The target is a HIT domain-containing protein from Pseudomonadota.

Target sequence: MIRAVTIALLLAACAPQARLQALPAAVAGSYDLQNPFAKIIRGELPAAKVYEDEYVLAFMDHAPLTPGHVLVISKTSRARNLLEMSPRDLTRIMNVARRVARAQLVALAPDGIDGNRVEQNIGGAQSVFHLHVHVVPHRRGQWATVQKPTPLAERQAMAARLAAAMD

Starting binder sequence: SDEEREDRAENRREAIEVAERAEAALASRGSPLTIDPDSIDGRPGSGLKLTRAQDRQLARDYPALLEEVYAYFVPI

A model of the two together, with the target as the first chain:
């Protein structure tokens, strides 16, 4: 994302902690403990889990763009977006995201899947302010634009299929 | 496209059904929700907004229903 130049300006500031933590107003905010992903992490909402370890949870998107659409989140970071997450935590979630992408290509090849989209949205492009990486199955020449809400049981079946293909 | 229109129309019908179930659940708990079906167009981010109290109420008493509300009304 070309906006990385703006991030570099923030990283160049070796100022007191308050100044080092300042973000552009468009993306500034606090972590809301009542967001849906925080509830999933606490076990207060169900999720169709693909992978989970001490630090990372991967689960099926509730309204996928393409069957097999996964979200990958940190369980231990309250970063709302890419600008707030530590390099260590980012590495943990991205390592899982690439394993998910591989699992999608293996498990969903019979469905015609031959690629993925990997996206992290920031600020005005974001509606849940807990950093999440979208890993979206893609079929060549078919750009999905309409999300389709999907029942939990159907998402659980897909999650099991992807989990079996995780390396 | 015709497929996108059909998918959105199906999403709208399903979203209205979920909103009606949320209305009934919240009314039974004394937290009434007003639904305007004309504001529901089958796209996430339209039609239904829960107050924080209503959101917590559904999380406590009807977590599966709250998950459905998120699937239809909260863009990702």
């Amino acid at each position: 994302m070309i906006r990385a130049v703006t991030i570099a300006l923030l990283l160049a500031a070796c100022a007191p902690q308050a100044r080092l933590q300042a973000l552009p107003a468009a993306v500034a905010g606090s972590y809301d403990l009542q967001n849906p992903f925080a509830k999933i992490i606490r076990g207060e909402l169900p999720a169709a889990k693909v992978y989970e370890d001490e630090y990372v949870l991967a689960f099926m998107d509730h309204a996928p763009l393409t069957p097999g659409h996964v979200l990958v989140i940190s369980k231990t970071s309250r970063a709302r977006n890419l600008l707030e997450m530590s390099p260590r935590d980012l590495t943990r979630i991205m390592n899982v995201a690439r394993r998910v992408a591989r699992a999608q290509l293996v498990a969903l090849a019979p469905d015609g899947i031959d690629g993925n989209r990997v996206e992290q949205n920031i600020g005005g492009a974001q509606s849940v302010f807990h950093l999440h990486v979208h890993v979206v199955p893609h079929r060549r020449g078919q750009w999905a634009t309409v999300q389709k809400p999907t029942p939990l049981a159907e998402r659980q079946a897909m999650a099991a299929r992807l989990a079996a293909a995780m390396d | 496209s015709d497929e996108e229109r059909e998918d959105r129309a199906e999403n709208r019908r399903e979203a209205i059904e979920v909103a009606e179930r949320a209305e009934a659940a919240l009314a039974s708990r004394g937290s009434p929700l007003t639904i305007d079906p004309d504001s529901i167009d089958g796209r996430p981010g339209s039609g239904l907004k829960l107050t924080r109290a209503q959101d917590r109420q559904l999380a406590r008493d009807y977590p599966a229903l709250l998950e459905e509300v998120y699937a239809y009304f909260v863009p990702i």

Every structure and outcome here reflects a computer prediction of the interface, not a laboratory measurement.

The first mutant is I76A, at the binder's C-terminus, where I76 rests against target L71 and hydrogen bonds through its backbone to target S127. Here I76A raises predicted binding by a large margin, and it becomes the running best. Alanine still reaches target L71, but its backbone now bonds to target H132, while binder P75 gives up its backbone bond to S127. The smaller side chain probably lets the tail settle differently in this part of the site.

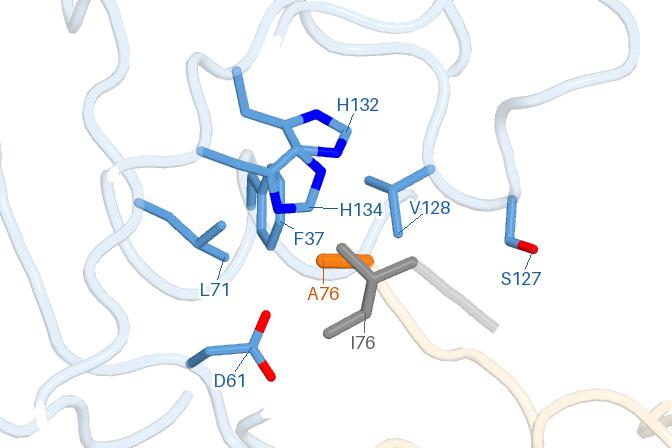
I76A near target L71, S127 and H132, with the old side chain in gray, the new one in orange and target residues in blue. Only one of the repeated predictions is pictured each time, with dashes for its possible hydrogen bonds; only those that persist from model to model count as bonds in the text.

D7K/L66M changes two helices. Binder D7, in helix 1, forms a salt bridge with target K148, and binder L66, in helix 3, lies against target K39 and L45. What the pair produces is weaker predicted binding, so it is dropped. K7 only grazes target V146, M66 finds no lasting partner, and the binder shifts, breaking its salt bridges to target D32 and K39 as binder E14 takes up K148. Either placing a positive charge near K148 or losing the leucine's fit could be responsible.

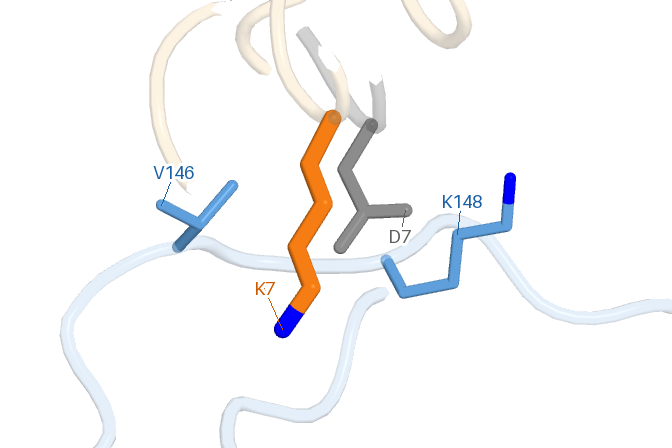
D7K beside target V146 and K148.

Y70H/Y72Q replaces two tyrosines in helix 3. Binder Y70 covers target P36 and L45 and hydrogen bonds to K39, while binder Y72 leans on target P149. Bottom line on Y70H/Y72Q: much poorer predicted binding. The mutant cannot be placed reliably, so there are no new contacts to read. Smaller, more polar side chains plausibly suit these nonpolar surfaces less well, though the two effects cannot be separated.

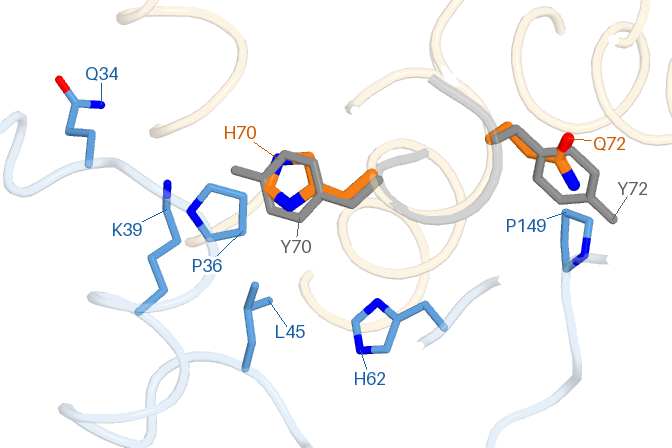
Y70H/Y72Q laid onto the earlier design's pose, near target P36, K39, L45 and P149.

E67D shortens an acidic side chain in helix 3 that touches target P46 and H62 and pairs with target R155. Here the mutation keeps predicted binding about steady, and the running best remains I76A. Aspartate preserves the P46 contact and the salt bridge, and now hydrogen bonds to H62. The site appears to accept either length of acid.

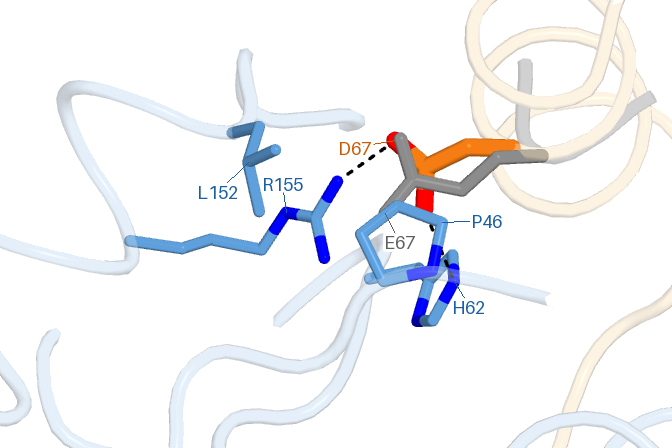
E67D among target P46, H62 and R155.

Y70M changes binder Y70 alone, removing the ring that meets target P36 and L45 and the hydroxyl available to target K39. The result is far weaker predicted binding. Methionine still touches P36 and L45, but the hydrogen bond is gone, and binder L66 loses contact with K39. That loosening may contribute, as may trading a rigid side chain for a flexible one. Nonpolar contact by itself seems insufficient here.

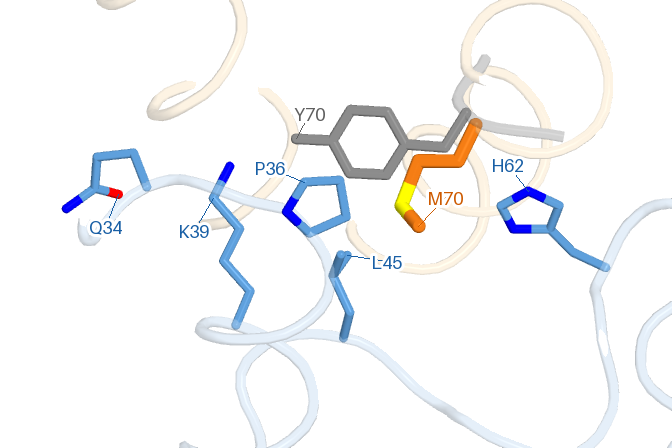
Y70M near target P36, K39 and L45.

E4P/Y70V pairs another replacement of that tyrosine with a change in helix 1, where binder E4 hydrogen bonds to target T145 and rests on V146. Bottom line on E4P/Y70V: a steep fall in predicted binding. No dependable binding arrangement emerges. Proline cannot make glutamate's side-chain hydrogen bond, and valine may be too short to cover target P36, but either mutation could account for the loss.

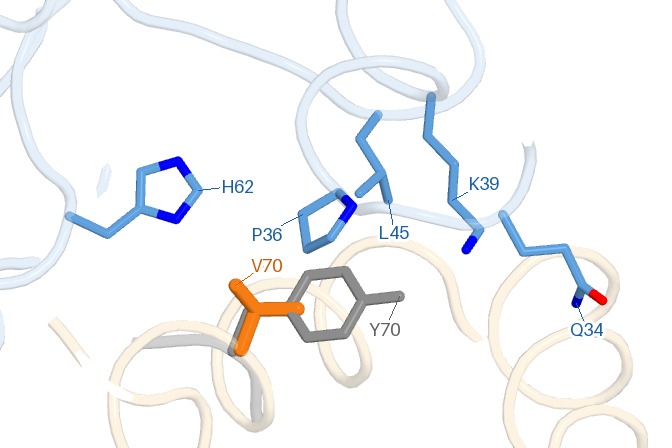
Y70V laid onto the earlier design's pose, near target P36, K39 and L45.

P75R sits in the binder's tail, where the proline touches target S127. Here P75R leaves predicted binding essentially level, and it is not kept. Arginine hydrogen bonds to S127 and to the backbone of target A125, while binder A76 slips away from target L71. The polar gains and the lost packing may roughly cancel.

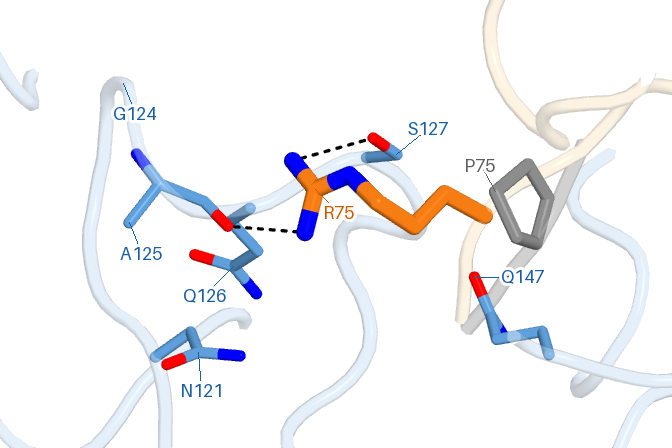
P75R beside target A125, Q126 and S127.

L66I swaps the binder leucine that meets target K39 and L45 for its isomer. What L66I produces is much weaker modelled binding. Isoleucine only brushes L45, and binder A59 also loses its contact with K39. With size and hydrophobicity unchanged, shape is the likely cause: leucine branches farther from the backbone and seems to reach a surface that neither isoleucine nor the earlier methionine holds.

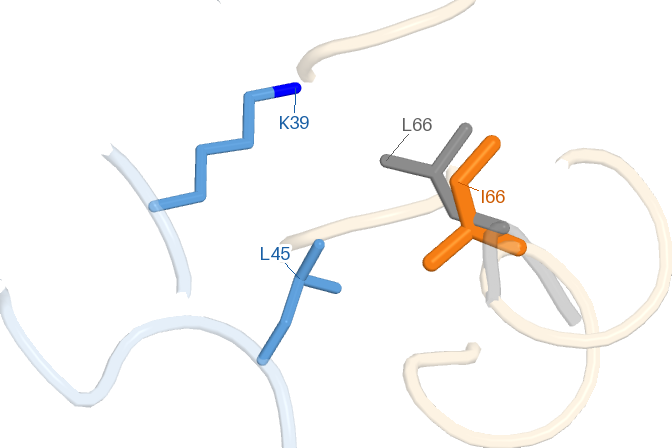
L66I facing target K39 and L45.

V74L enlarges a binder tail residue that only skims target P36, S127 and V128. Bottom line on V74L: predicted binding is about the same, and valine stays. Leucine makes firmer contact with P36 and S127, and binder P75 now touches target Q147. The added contacts do not explain why nothing is gained.

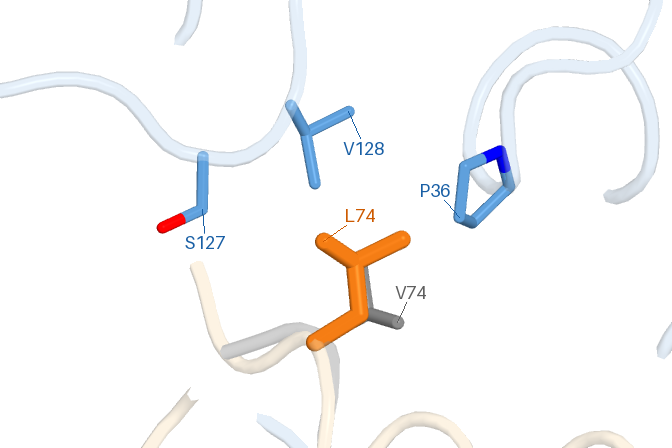
V74L near target P36, S127 and V128.

E67D/P75R combines two mutations already tried singly, at the binder glutamate that meets target P46, H62 and R155 and the binder proline next to target S127. Here the pair raises predicted binding and becomes the running best, joining I76A. D67 keeps the salt bridge and hydrogen bonds to H62, while R75 bonds to target A125 and S127 and also packs against the latter. Binder A76 loses target L71, but binder N11 and A71 both gain contact with target P149. Neither mutation helped appreciably alone, so together they may seat the binder a little more snugly.

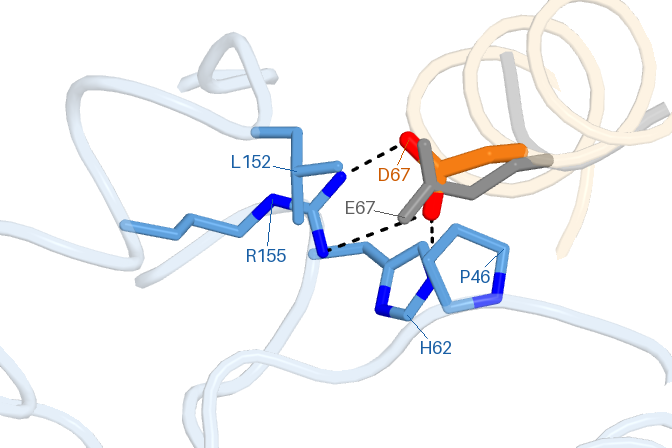
E67D, from the double mutant, with target P46, H62 and R155.

Y70I/A71S changes neighbours in helix 3. Binder Y70 still touches target P36, L45 and K39, and binder A71 sits against target H62 and P149. What Y70I/A71S produces is tighter predicted binding, and both mutations enter the running best. I70 contacts P36 and H62, while S71 retains alanine's contacts and adds a hydrogen bond to the H62 backbone. The bond from position 70 to K39 disappears, as does the one from binder A76 to target H132, so neither is indispensable in this setting. A closer fit around H62 may compensate, although neither mutation is tested alone, and the earlier replacements of Y70 were made in a different background.

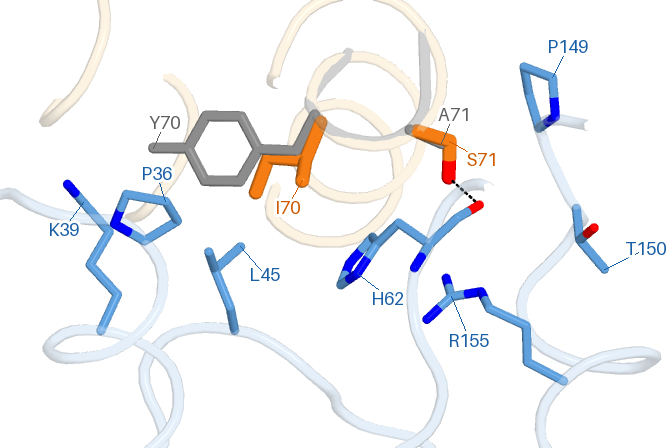
Y70I/A71S near target P36, L45, H62 and P149.

A76T returns to the binder's terminal residue, now only loosely in touch with target F37, D61, L71, V128, H132 and H134. Bottom line on A76T: no real change in predicted binding, so alanine is retained. Threonine contacts F37, hydrogen bonds to D61, and bonds through its backbone to H132 and H134. These bonds may only repay the cost of stripping water from polar groups, but the contacts alone do not explain the flat result.

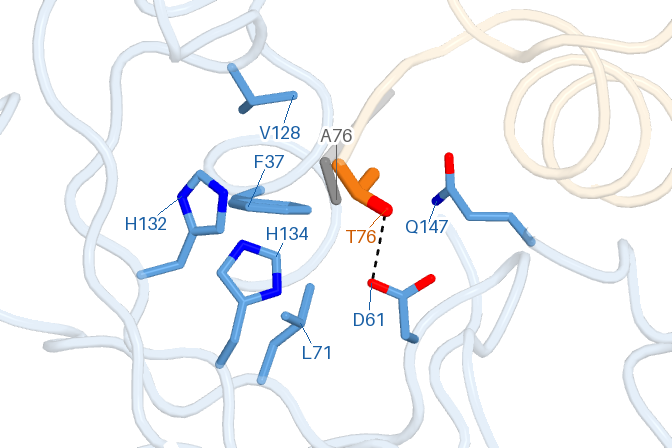
A76T among target F37, D61, H132 and H134.

D67S removes the charge from the binder residue that touches target P46, hydrogen bonds to H62 and pairs with R155. Here D67S sharply lowers predicted binding. Serine hardly reaches any of these partners, and binder N11, R52 and R75 lose packing elsewhere, despite a new salt bridge from binder D7 to target K148. Since glutamate and aspartate both serve here, a negative charge within reach of R155 is probably what matters.

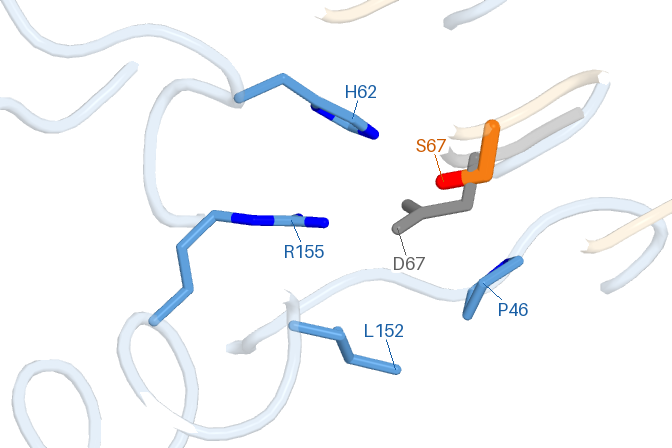
D67S near target P46, H62 and R155.

R52H/D67Y alters that same aspartate along with binder R52 in helix 2, which forms a salt bridge with target D32 and both hydrogen bonds to and lies against Q34. What this pair produces is far weaker predicted binding. H52 keeps only the packing on Q34. Y67 rests on target P46 and R155 and hydrogen bonds to the latter, but carries no charge. New contacts from binder I70 and V74 apparently cannot make up for losing the charge pairing at both sites, though each site's share is unknown.

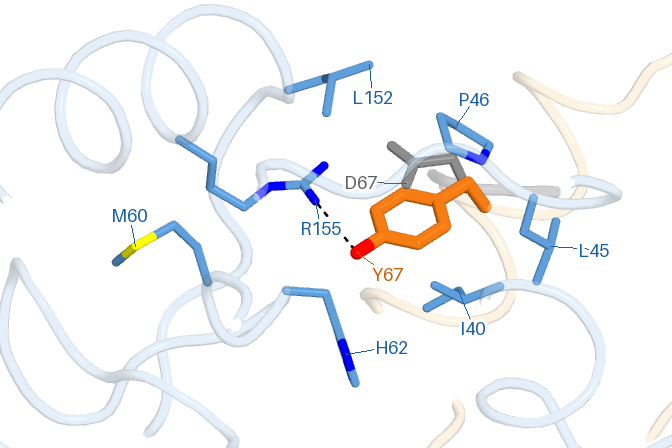
D67Y near target P46, H62 and R155.

L66P puts proline into helix 3, in place of the binder leucine resting on target L45. Bottom line on L66P: much poorer predicted binding. The mutant has no trustworthy placement on the target. Proline lacks both leucine's reach and the backbone NH a helix needs, so it probably removes the contact and distorts the segment carrying binder D67, I70 and S71.

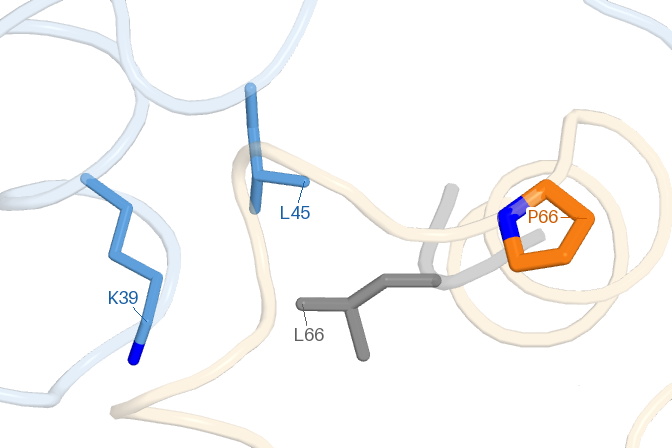
L66P laid onto the earlier design's pose, near target K39 and L45.

The best design overall carries E67D/Y70I/A71S/P75R/I76A. It is predicted to bind far better than the start, with a confidently modelled interface.

Final binder sequence: SDEEREDRAENRREAIEVAERAEAALASRGSPLTIDPDSIDGRPGSGLKLTRAQDRQLARDYPALLDEVISYFVRA

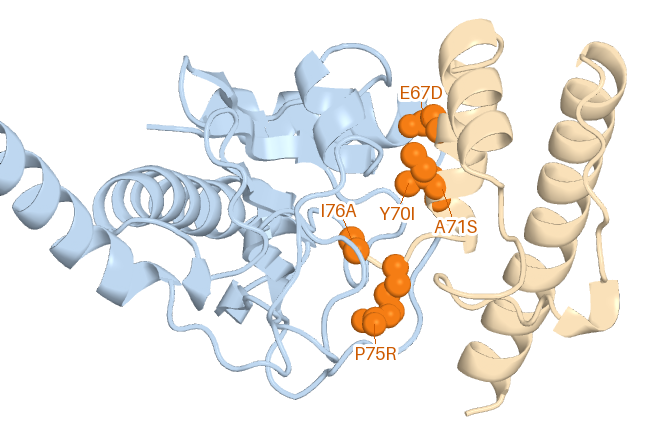
The whole final complex, with the target in pale blue, the binder in pale orange and the side chains that differ from the start as orange spheres.

Against this target, the predictions favor an intact helix 3 with leucine at binder position 66 for target L45 and an acid at 67 for target R155 and H62. They favor isoleucine at 70 together with serine at 71, a nonpolar side chain on target P36 beside a small hydrogen-bonding one at the H62 backbone. In the tail, they prefer a small residue, alanine or threonine, at 76, and arginine at 75 when accompanied by aspartate at 67.

Supporting contacts, none tested by a single mutation, come from binder Y72 on target P149, binder R52 and D55 paired with target D32 and K39, and binder E4 and N11 along the target loop from T145 to P149. The predictions argue against isoleucine or proline at 66, an uncharged residue at 67, and a lone switch to methionine at 70. They also give no reward for the extra contacts of V74L or A76T, favoring a matched shape and charge at the key positions over simply touching more of the target.